# Substitutions in a minibinder against a bacterial HTH hxlR-type domain-containing protein

The target is a bacterial HTH hxlR-type domain-containing protein.

Target sequence: MASFDLLGRRWTLRIVCELSKEPLGFSELRRRASNMSKSVLSLRLHELVEAKVVHRDEASSAYSLTPLGKSLYLALEPLFTWSNEWAAALGADPDDSHHSEPA

Starting binder sequence: MSKKEREIELIYEGLEEMAEFYLKMYLAGNKESINKFHNLVKEFAKNGKSIEAFEKFMERFMEEVELPFLEKELKKELKKN

In silico complex, binder last:
Amino acid sequence: MASFDLLGRRWTLRIVCELSKEPLGFSELRRRASNMSKSVLSLRLHELVEAKVVHRDEASSAYSLTPLGKSLYLALEPLFTWSNEWAAALGADPDDSHHSEPA
Amino acid sequence: MSKKEREIELIYEGLEEMAEFYLKMYLAGNKESINKFHNLVKEFAKNGKSIEAFEKFMERFMEEVELPFLEKELKKELKKN
């Protein structure tokens, strides 16, 4: 039981990011999360629901962010934006790369 | 392990640590710590241009947000006893 490190897994943040856009069912969420294994996604969703970060609608089985989950996303959103911009700049190789094989 | 992979891993680890700690602050109802965190993130978003800046931001988060929050929570627990 790892309640104190609930979001210590890379996939957990990915789930929060996808659900920030709209509520999603299990299959669509899995597709958007690079088709992670069903057992891993199921476990992470269970942990997020128990932590009250995610809510599962019983009738539709769709997942959505709770107010806590939305607050978490908004707090981290500038960092997500920064990391994407930094990753894009790194992919462009600011050290003036000429080929896919720099020294 | 490539430099890119190492830097990406460092960023993910930092984000996950901050997310976990944010949940602790939120559940404790500690608005002061949450506001400090928001201000640090805002400052970093303006000025951060490198992995080194991100590392320094993480150090400031630990010193200015995490440790003061933990100290305050410890004092609360001692008062309850």
């Amino acid at each position: 039981m790892a309640s104190f490190d609930l979001l210590g897994r890379r996939w957990t943040l990915r789930i929060v990011c996808e659900l920030s856009k709209e509520p999603l069912g299990f299959s669509e969420l899995r597709r958007r999360a690079s088709n992670m294994s069903k057992s891993v996604l199921s476990l992470r969703l269970h942990e997020l629901v128990e932590a009250k970060v995610v809510h599962r609608d019983e009738a539709s089985s769709a997942y959505s962010l709770t107010p806590l989950g939305k607050s978490l996303y908004l707090a981290l959103e500038p960092l997500f934006t920064w990391s994407n911009e930094w990753a894009a700049a790194l992919g462009a190789d600011p050290d003036d790369s000429h080929h896919s094989e720099p020294a | 392990m490539s430099k890119k992979e190492r830097e990406i891993e460092l960023i993910y680890e930092g984000l996950e640590e901050m997310a976990e700690f944010y949940l602790k602050m939120y559940l404790a109802g500690n608005k002061e710590s949450i506001n400090k965190f928001h201000n640090l993130v805002k400052e970093f978003a303006k000025n951060g241009k490198s992995i080194e800046a991100f590392e320094k931001f993480m150090e400031r988060f630990m010193e200015e947000v995490e440790l003061p929050f933990l100290e305050k929570e410890l004092k609360k627990e001692l008062k309850k006893n």

All structures and effects on binding described here are computed predictions, not measurements.

## Trial 1: E16Q + Y22L

Both substitutions lie in the binder's first helix. Glu16 contacts target Leu7, Gly8, Arg9 and Leu13 and hydrogen-bonds to the Arg10 backbone; Tyr22 meets target Ser71, Leu72 and Ala75 and hydrogen-bonds to Ser71. Predicted affinity is far lower, and no reliable complex emerges. Losing either the charge near the arginines or the tyrosine's ring and hydroxyl could be responsible. The starting design remains the template, the best design so far.

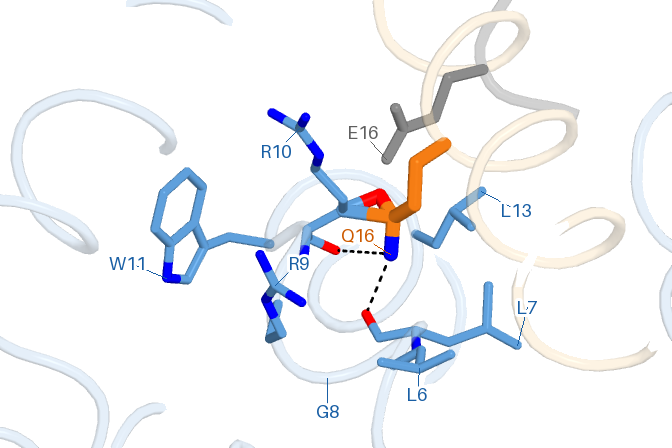
E16Q beside target residues Leu6 to Trp11 and Leu13, with the old side chain gray, the new one orange and the target's residues blue. The close-ups each come from a single predicted structure, whose polar contacts are dashed; the text goes by what most predictions agree on, which may be fewer bonds.

## Trial 2: K4I + F44L

Binder Lys4, in the first helix, rests against target Leu90, while Phe44, in the second, touches target Leu79 and Trp82. The calculation disfavors the pair. Ile4 only grazes Trp86 and Leu90, and Leu44 keeps Trp82 alone. Binder Gly48 loses its backbone hydrogen bond to Trp82, although Lys49 gains a salt bridge with target Glu85. Leucine may underfill the site, but Ile4 could also contribute.

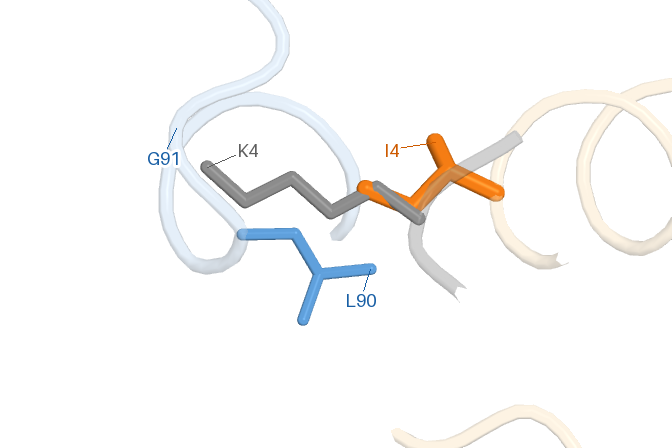
K4I with target Leu90 and Gly91.

## Trial 3: E7V

Glu7, in the binder's first helix, lies against target Trp86. Valine here is predicted to be deleterious. It still touches Trp86, and binder Ile8 and Glu9 gain target Ala87 and Leu6, respectively, so the contacts do not explain the decline. The lost charge or valine's weaker helix propensity may matter.

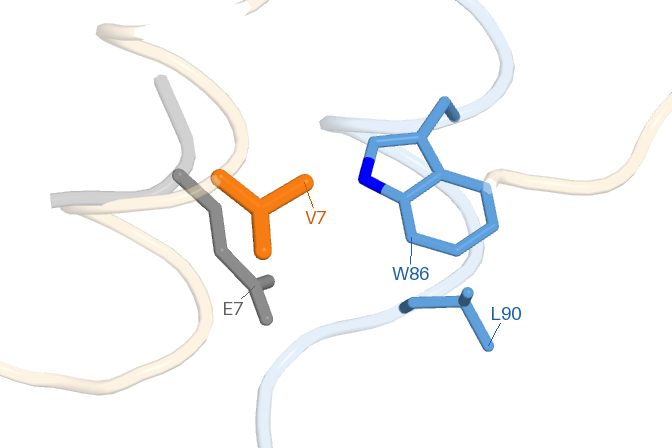
E7V with target Trp86 and Leu90.

## Trial 4: I11R + K49A

Binder Ile11, in the first helix, contacts target Trp82 and Trp86, and the loop residue Lys49 just reaches Trp82. The pair is strongly disfavored, leaving the binder without a dependable placement. A charged arginine plausibly fits poorly against two indole rings, though its effect is not separated from that of Ala49.

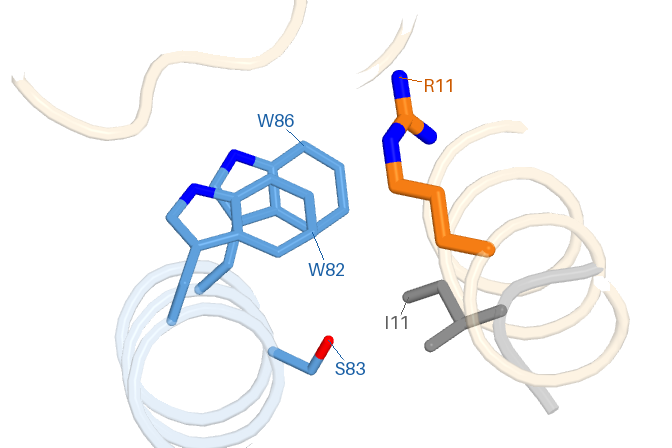
I11R with target Trp82, Ser83 and Trp86.

## Trial 5: K4R + I8V

In the binder's first helix, Lys4 touches target Leu90 and Ile8 touches target Trp86. Predicted affinity is higher, and this variant becomes the template. Val8 retains Trp86, while Arg4 meets Leu90 only lightly. Both substitutions conserve chemical character, and the contacts show neither why the pair helps nor which member matters.

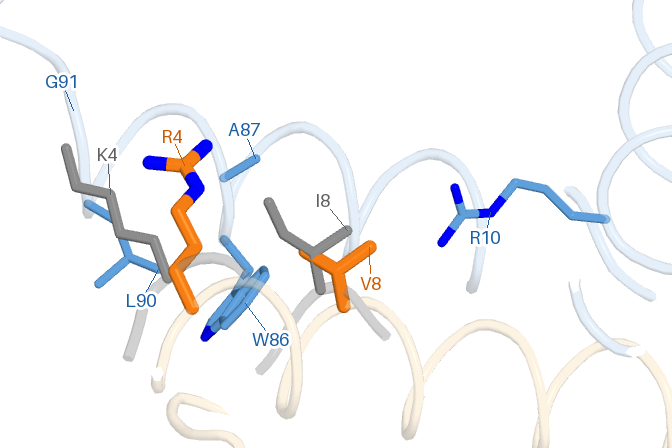
K4R + I8V with target Arg10, Trp86, Ala87, Leu90 and Gly91.

## Trial 6: Y12R

Tyr12, in the binder's first helix, leans on target Arg10. Arginine is predicted to be neutral, so the template stands. Arg12 keeps that contact, and binder Phe37 picks up target Leu76. The position apparently needs no aromatic ring and tolerates a positive charge even beside an arginine.

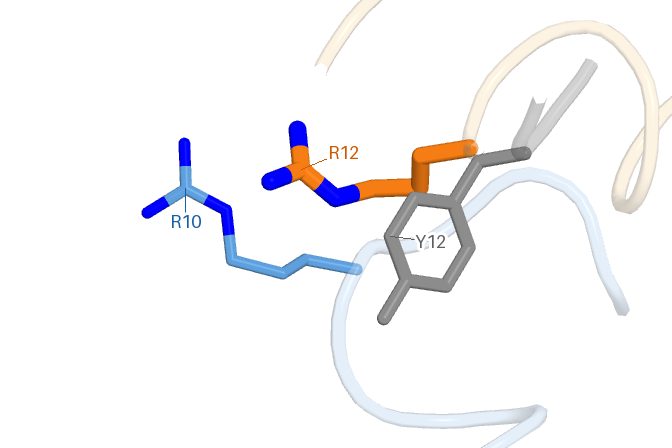
Y12R with target Arg10.

## Trial 7: F54L

From the binder's third helix, Phe54 reaches target Trp82. With leucine, predicted affinity falls sharply and the complex cannot be modelled with confidence. Hydrophobicity alone seems insufficient: the larger, flat ring may be needed to meet the tryptophan or to support the binder's own helices.

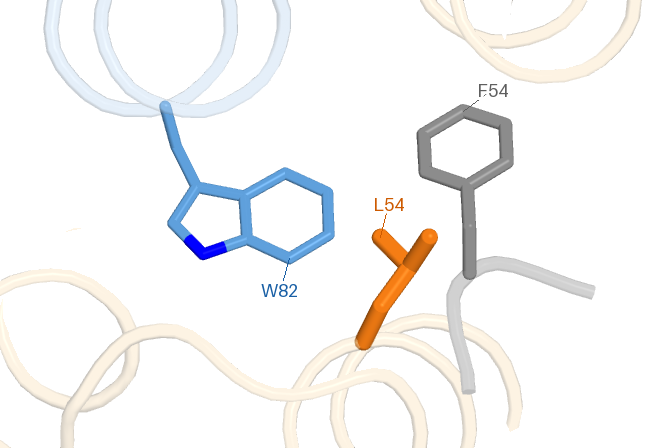
F54L with target Trp82.

## Trial 8: M18E + F44Y

Binder Met18, in the first helix, and Phe44, in the second, both contact target Leu79, and Phe44 also meets Trp82. Together the substitutions are predicted to be highly deleterious, with no convincing binding mode. Each brings a polar group to a nonpolar patch, where shedding water is probably costly, so either could be at fault.

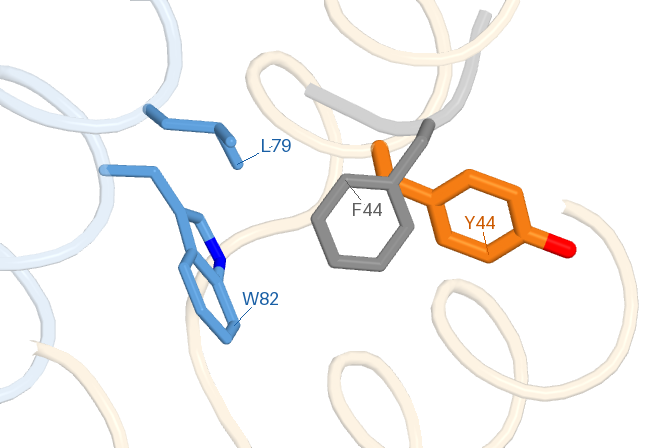
F44Y with target Leu79 and Trp82.

## Trial 9: E7D

Binder Glu7, which adjoins target Trp86, is shortened by one methylene group. The calculation favors this, and Asp7 joins Arg4 and Val8 in the template. It preserves the Trp86 contact, and binder Phe37 gains target Leu76, as it also did in the neutral Y12R trial. Given the result with valine, a short acid appears to suit this position, although the contacts do not say why.

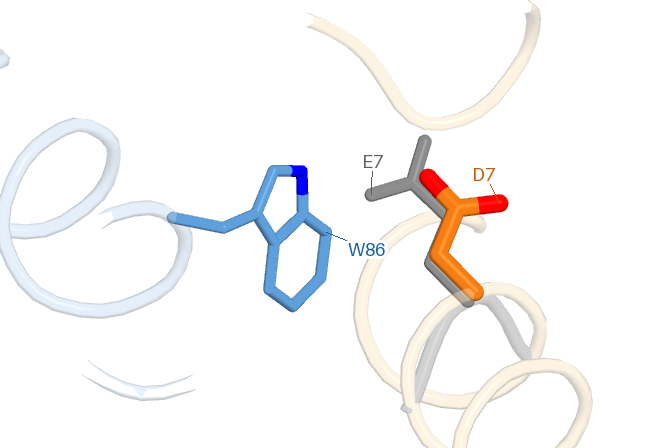
E7D with target Trp86, the old binder overlaid on the new pose.

## Trial 10: V8I

In the current template, binder Val8 touches target Phe4, Leu6 and Trp86. Restoring isoleucine leaves predicted affinity essentially unchanged, and Val8 stays. Ile8 keeps Leu6 and Trp86 but not Phe4. Either branched side chain seems adequate, which points indirectly to Arg4 as the source of the gain in trial 5.

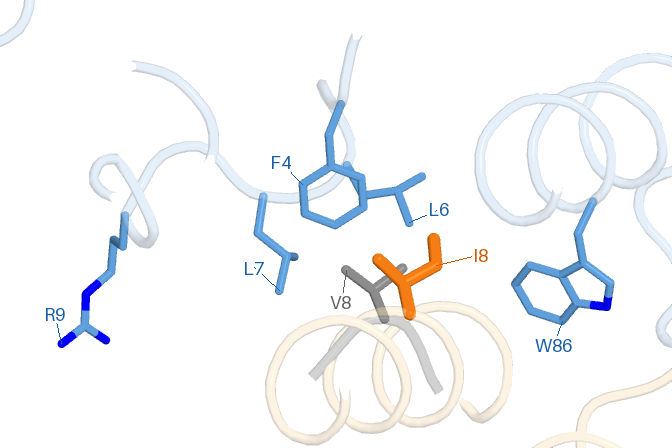
V8I with target Phe4, Leu6, Leu7, Arg9 and Trp86.

## Trial 11: I51W

Ile51, in the binder's third helix, makes only glancing contact with target Trp86. Tryptophan is strongly disfavored by the calculation. It engages both Trp82 and Trp86, but the binder shifts: Asp7 and Val8 lose Trp86, and Tyr26 loses target Ser71. New contacts, including a hydrogen bond from binder Tyr12 to target Asn84, do not compensate. The bulky ring probably displaces the first helix from Trp86.

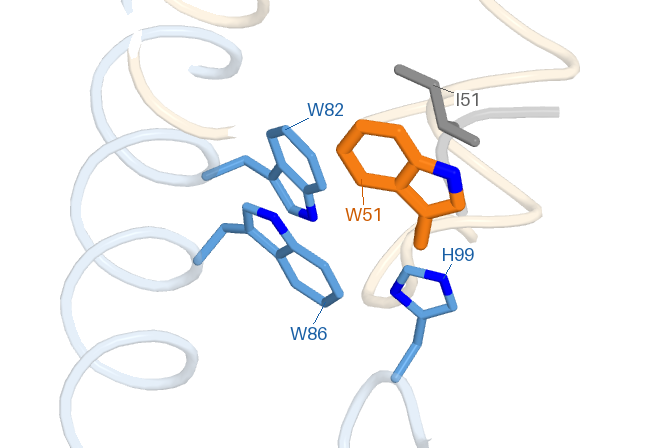
I51W with target Trp82, Trp86 and His99.

## Trial 12: F44E

This substitution alone replaces the ring of binder Phe44, which lies against target Leu79 and Trp82. Predicted affinity is much lower, and the binder's position becomes uncertain. A carboxylate is likely a poor replacement because it covers less nonpolar surface and finds no countercharge in either residue.

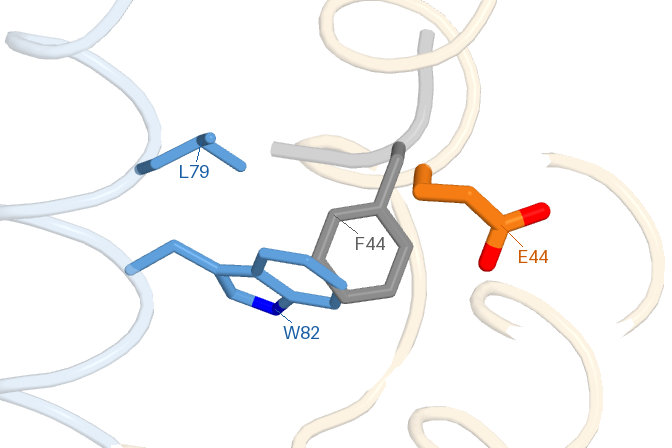
F44E with target Leu79 and Trp82.

## Trial 13: L15P + L27R

In the binder's first helix, Leu15 contacts target Leu13, Leu79 and Phe80, and Leu27 contacts target Leu68. The combination is predicted to be severely deleterious. Pro15 touches Leu79 and Trp82, while Arg27 trades Leu68 for a hydrogen bond to the target Ala51 backbone. The binder moves, with Arg4 leaving Leu90 and Asp7 and Val8 leaving Trp86. Proline may distort the helix, but the loss of either leucine could also count.

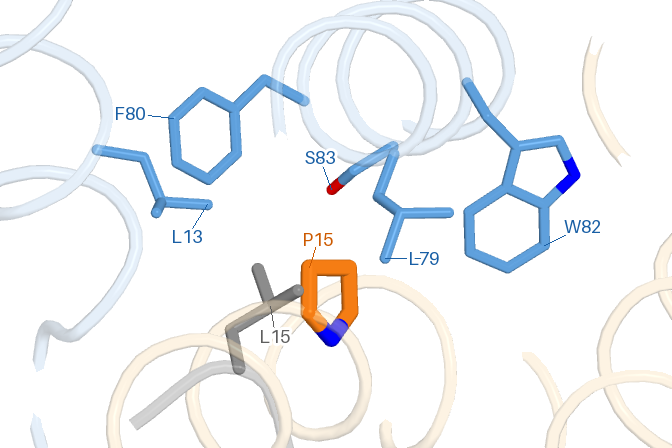
L15P with target Leu13, Leu79, Phe80, Trp82 and Ser83.

## Trial 14: R4E + L23E

Binder Arg4 touches target Phe4 and Leu90; farther along the first helix, Leu23 sits against target Val53, Leu68 and Leu72. The calculation heavily disfavors the two glutamates. Glu4 only brushes Leu90, and Glu23 leaves the hydrophobic cluster for target Ala51. Vacating that cluster is a plausible cause, though the charge reversal at position 4 may share responsibility.

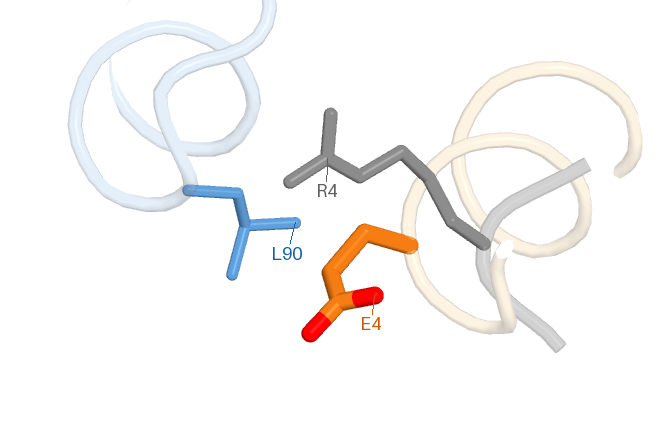
R4E with target Leu90, the old binder overlaid on the new pose.

## Trial 15: Y12N

Binder Tyr12 now hydrogen-bonds to the target backbone from Asp5 to Gly8 and contacts Leu6, Leu7, Arg9 and Arg10. Asparagine makes no appreciable difference to predicted affinity, and the template is retained. Asn12 keeps only a faint contact with Arg10. As with Y12R, the result suggests that the tyrosine's interactions contribute little, however extensive they look.

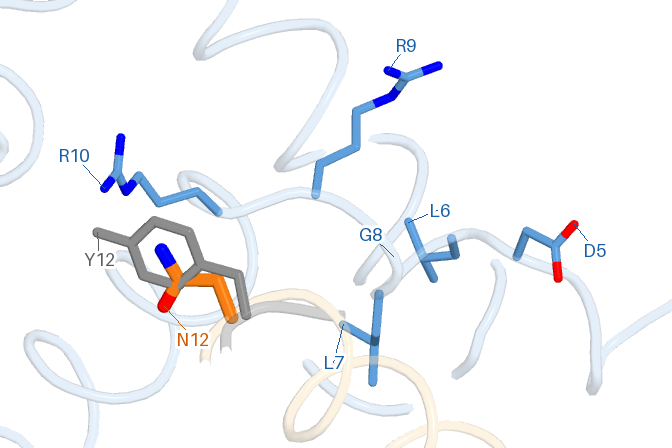
Y12N with target residues Asp5 to Arg10.

## Trial 16: Y12H + L15K

Binder Tyr12 lies along target Asp5 to Arg10, and Leu15 meets target Leu13, Leu79 and Phe80. Predicted affinity is far lower for this pair. His12 has no persistent target contact; Lys15 keeps Phe80 and hydrogen-bonds to Ser83 but loses both leucines. Since position 12 tolerates other substitutions, a charge at the hydrophobic position 15 is the likelier cause, although it is not tested alone.

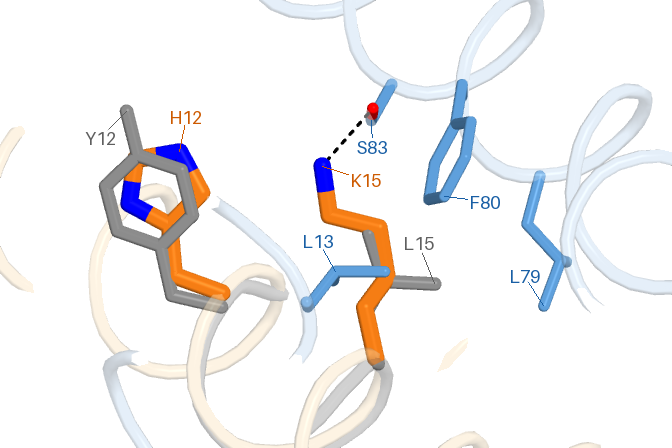
Y12H + L15K with target Leu13, Leu79, Phe80 and Ser83, the old binder overlaid on the new pose.

## Trial 17: F44Q

An uncharged amide replaces binder Phe44 at its contact with target Leu79 and Trp82. The substitution is predicted to be strongly deleterious, and no well-defined complex results. Charge alone therefore seems unable to explain F44E. A need for a large, wholly nonpolar ring fits both results, as well as the paired trials with leucine and tyrosine.

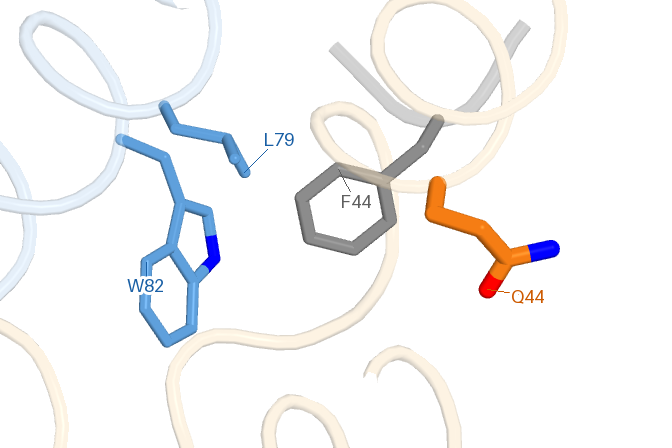
F44Q with target Leu79 and Trp82.

## Trial 18: L23I

Binder Leu23, nestled against target Val53, Leu68 and Leu72, is exchanged for its isomer. Predicted affinity rises, and Ile23 enters the template. It keeps the same partners, while neighboring binder Tyr22 gains Leu68. Branching closer to the backbone may give a better fit while preserving the hydrophobic character that glutamate lacks.

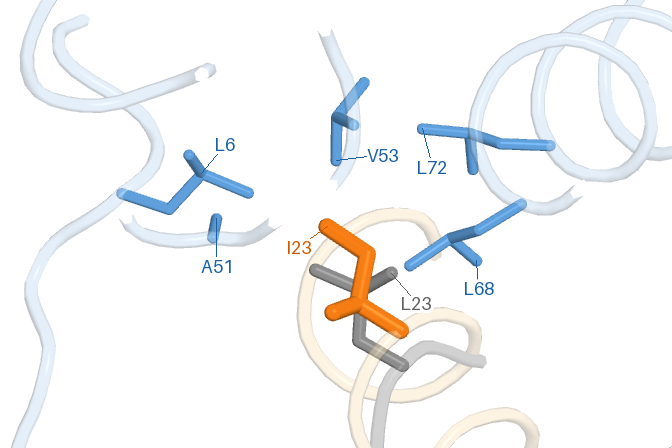
L23I with target Leu6, Ala51, Val53, Leu68 and Leu72.

## Trial 19: V8I

With Ile23 in place, binder Val8 contacts target Trp86. Isoleucine is predicted to be neutral, and valine is kept. Ile8 reaches target Leu6 as well as Trp86, but the extra methyl group appears to add little, in agreement with trial 10.

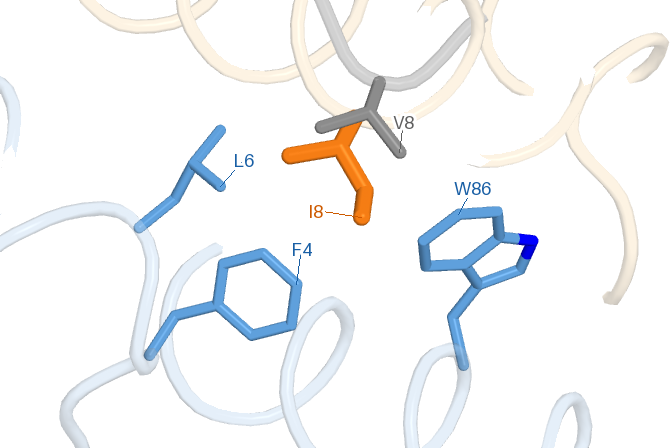
V8I with target Phe4, Leu6 and Trp86.

## The resulting design

The best design is the template from trial 18, carrying K4R + E7D + I8V + L23I. Its predicted affinity is far higher than that of the starting design, and its interface is modelled with confidence.

Final binder sequence: MSKRERDVELIYEGLEEMAEFYIKMYLAGNKESINKFHNLVKEFAKNGKSIEAFEKFMERFMEEVELPFLEKELKKELKKN

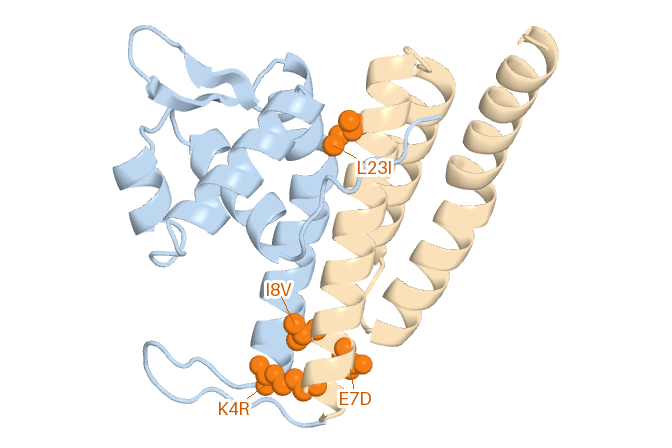
The whole final complex, with the target pale blue, the binder pale orange and side chains that differ from the start as orange spheres.

## What the predictions favor against this target

The predictions favor nonpolar coverage of the target's helical surface from Leu68 to Trp86. The clearest requirements are phenylalanine at binder position 44, against Leu79 and Trp82, and at position 54, against Trp82. Isoleucine is preferred to leucine at position 23, facing target Val53, Leu68 and Leu72.

Paired substitutions argue less directly for hydrophobic binder residues at positions 11, 15, 18 and 27, and for retaining Glu16 and Tyr22, the latter hydrogen-bonded to target Ser71. Binder Tyr26, Phe37, His38, Val41 and Phe57 also line the interface but are untested.

Near target Trp86 and Leu90, the calculation favors aspartate at binder position 7, accepts valine or isoleucine at 8, and tentatively supports arginine at 4. Position 12 tolerates tyrosine, arginine or asparagine.

The changes to avoid, according to the predictions, are polar or charged groups on the hydrophobic face, smaller replacements for the phenylalanines at 44 and 54, valine at 7, tryptophan at 51 and probably proline within the first helix.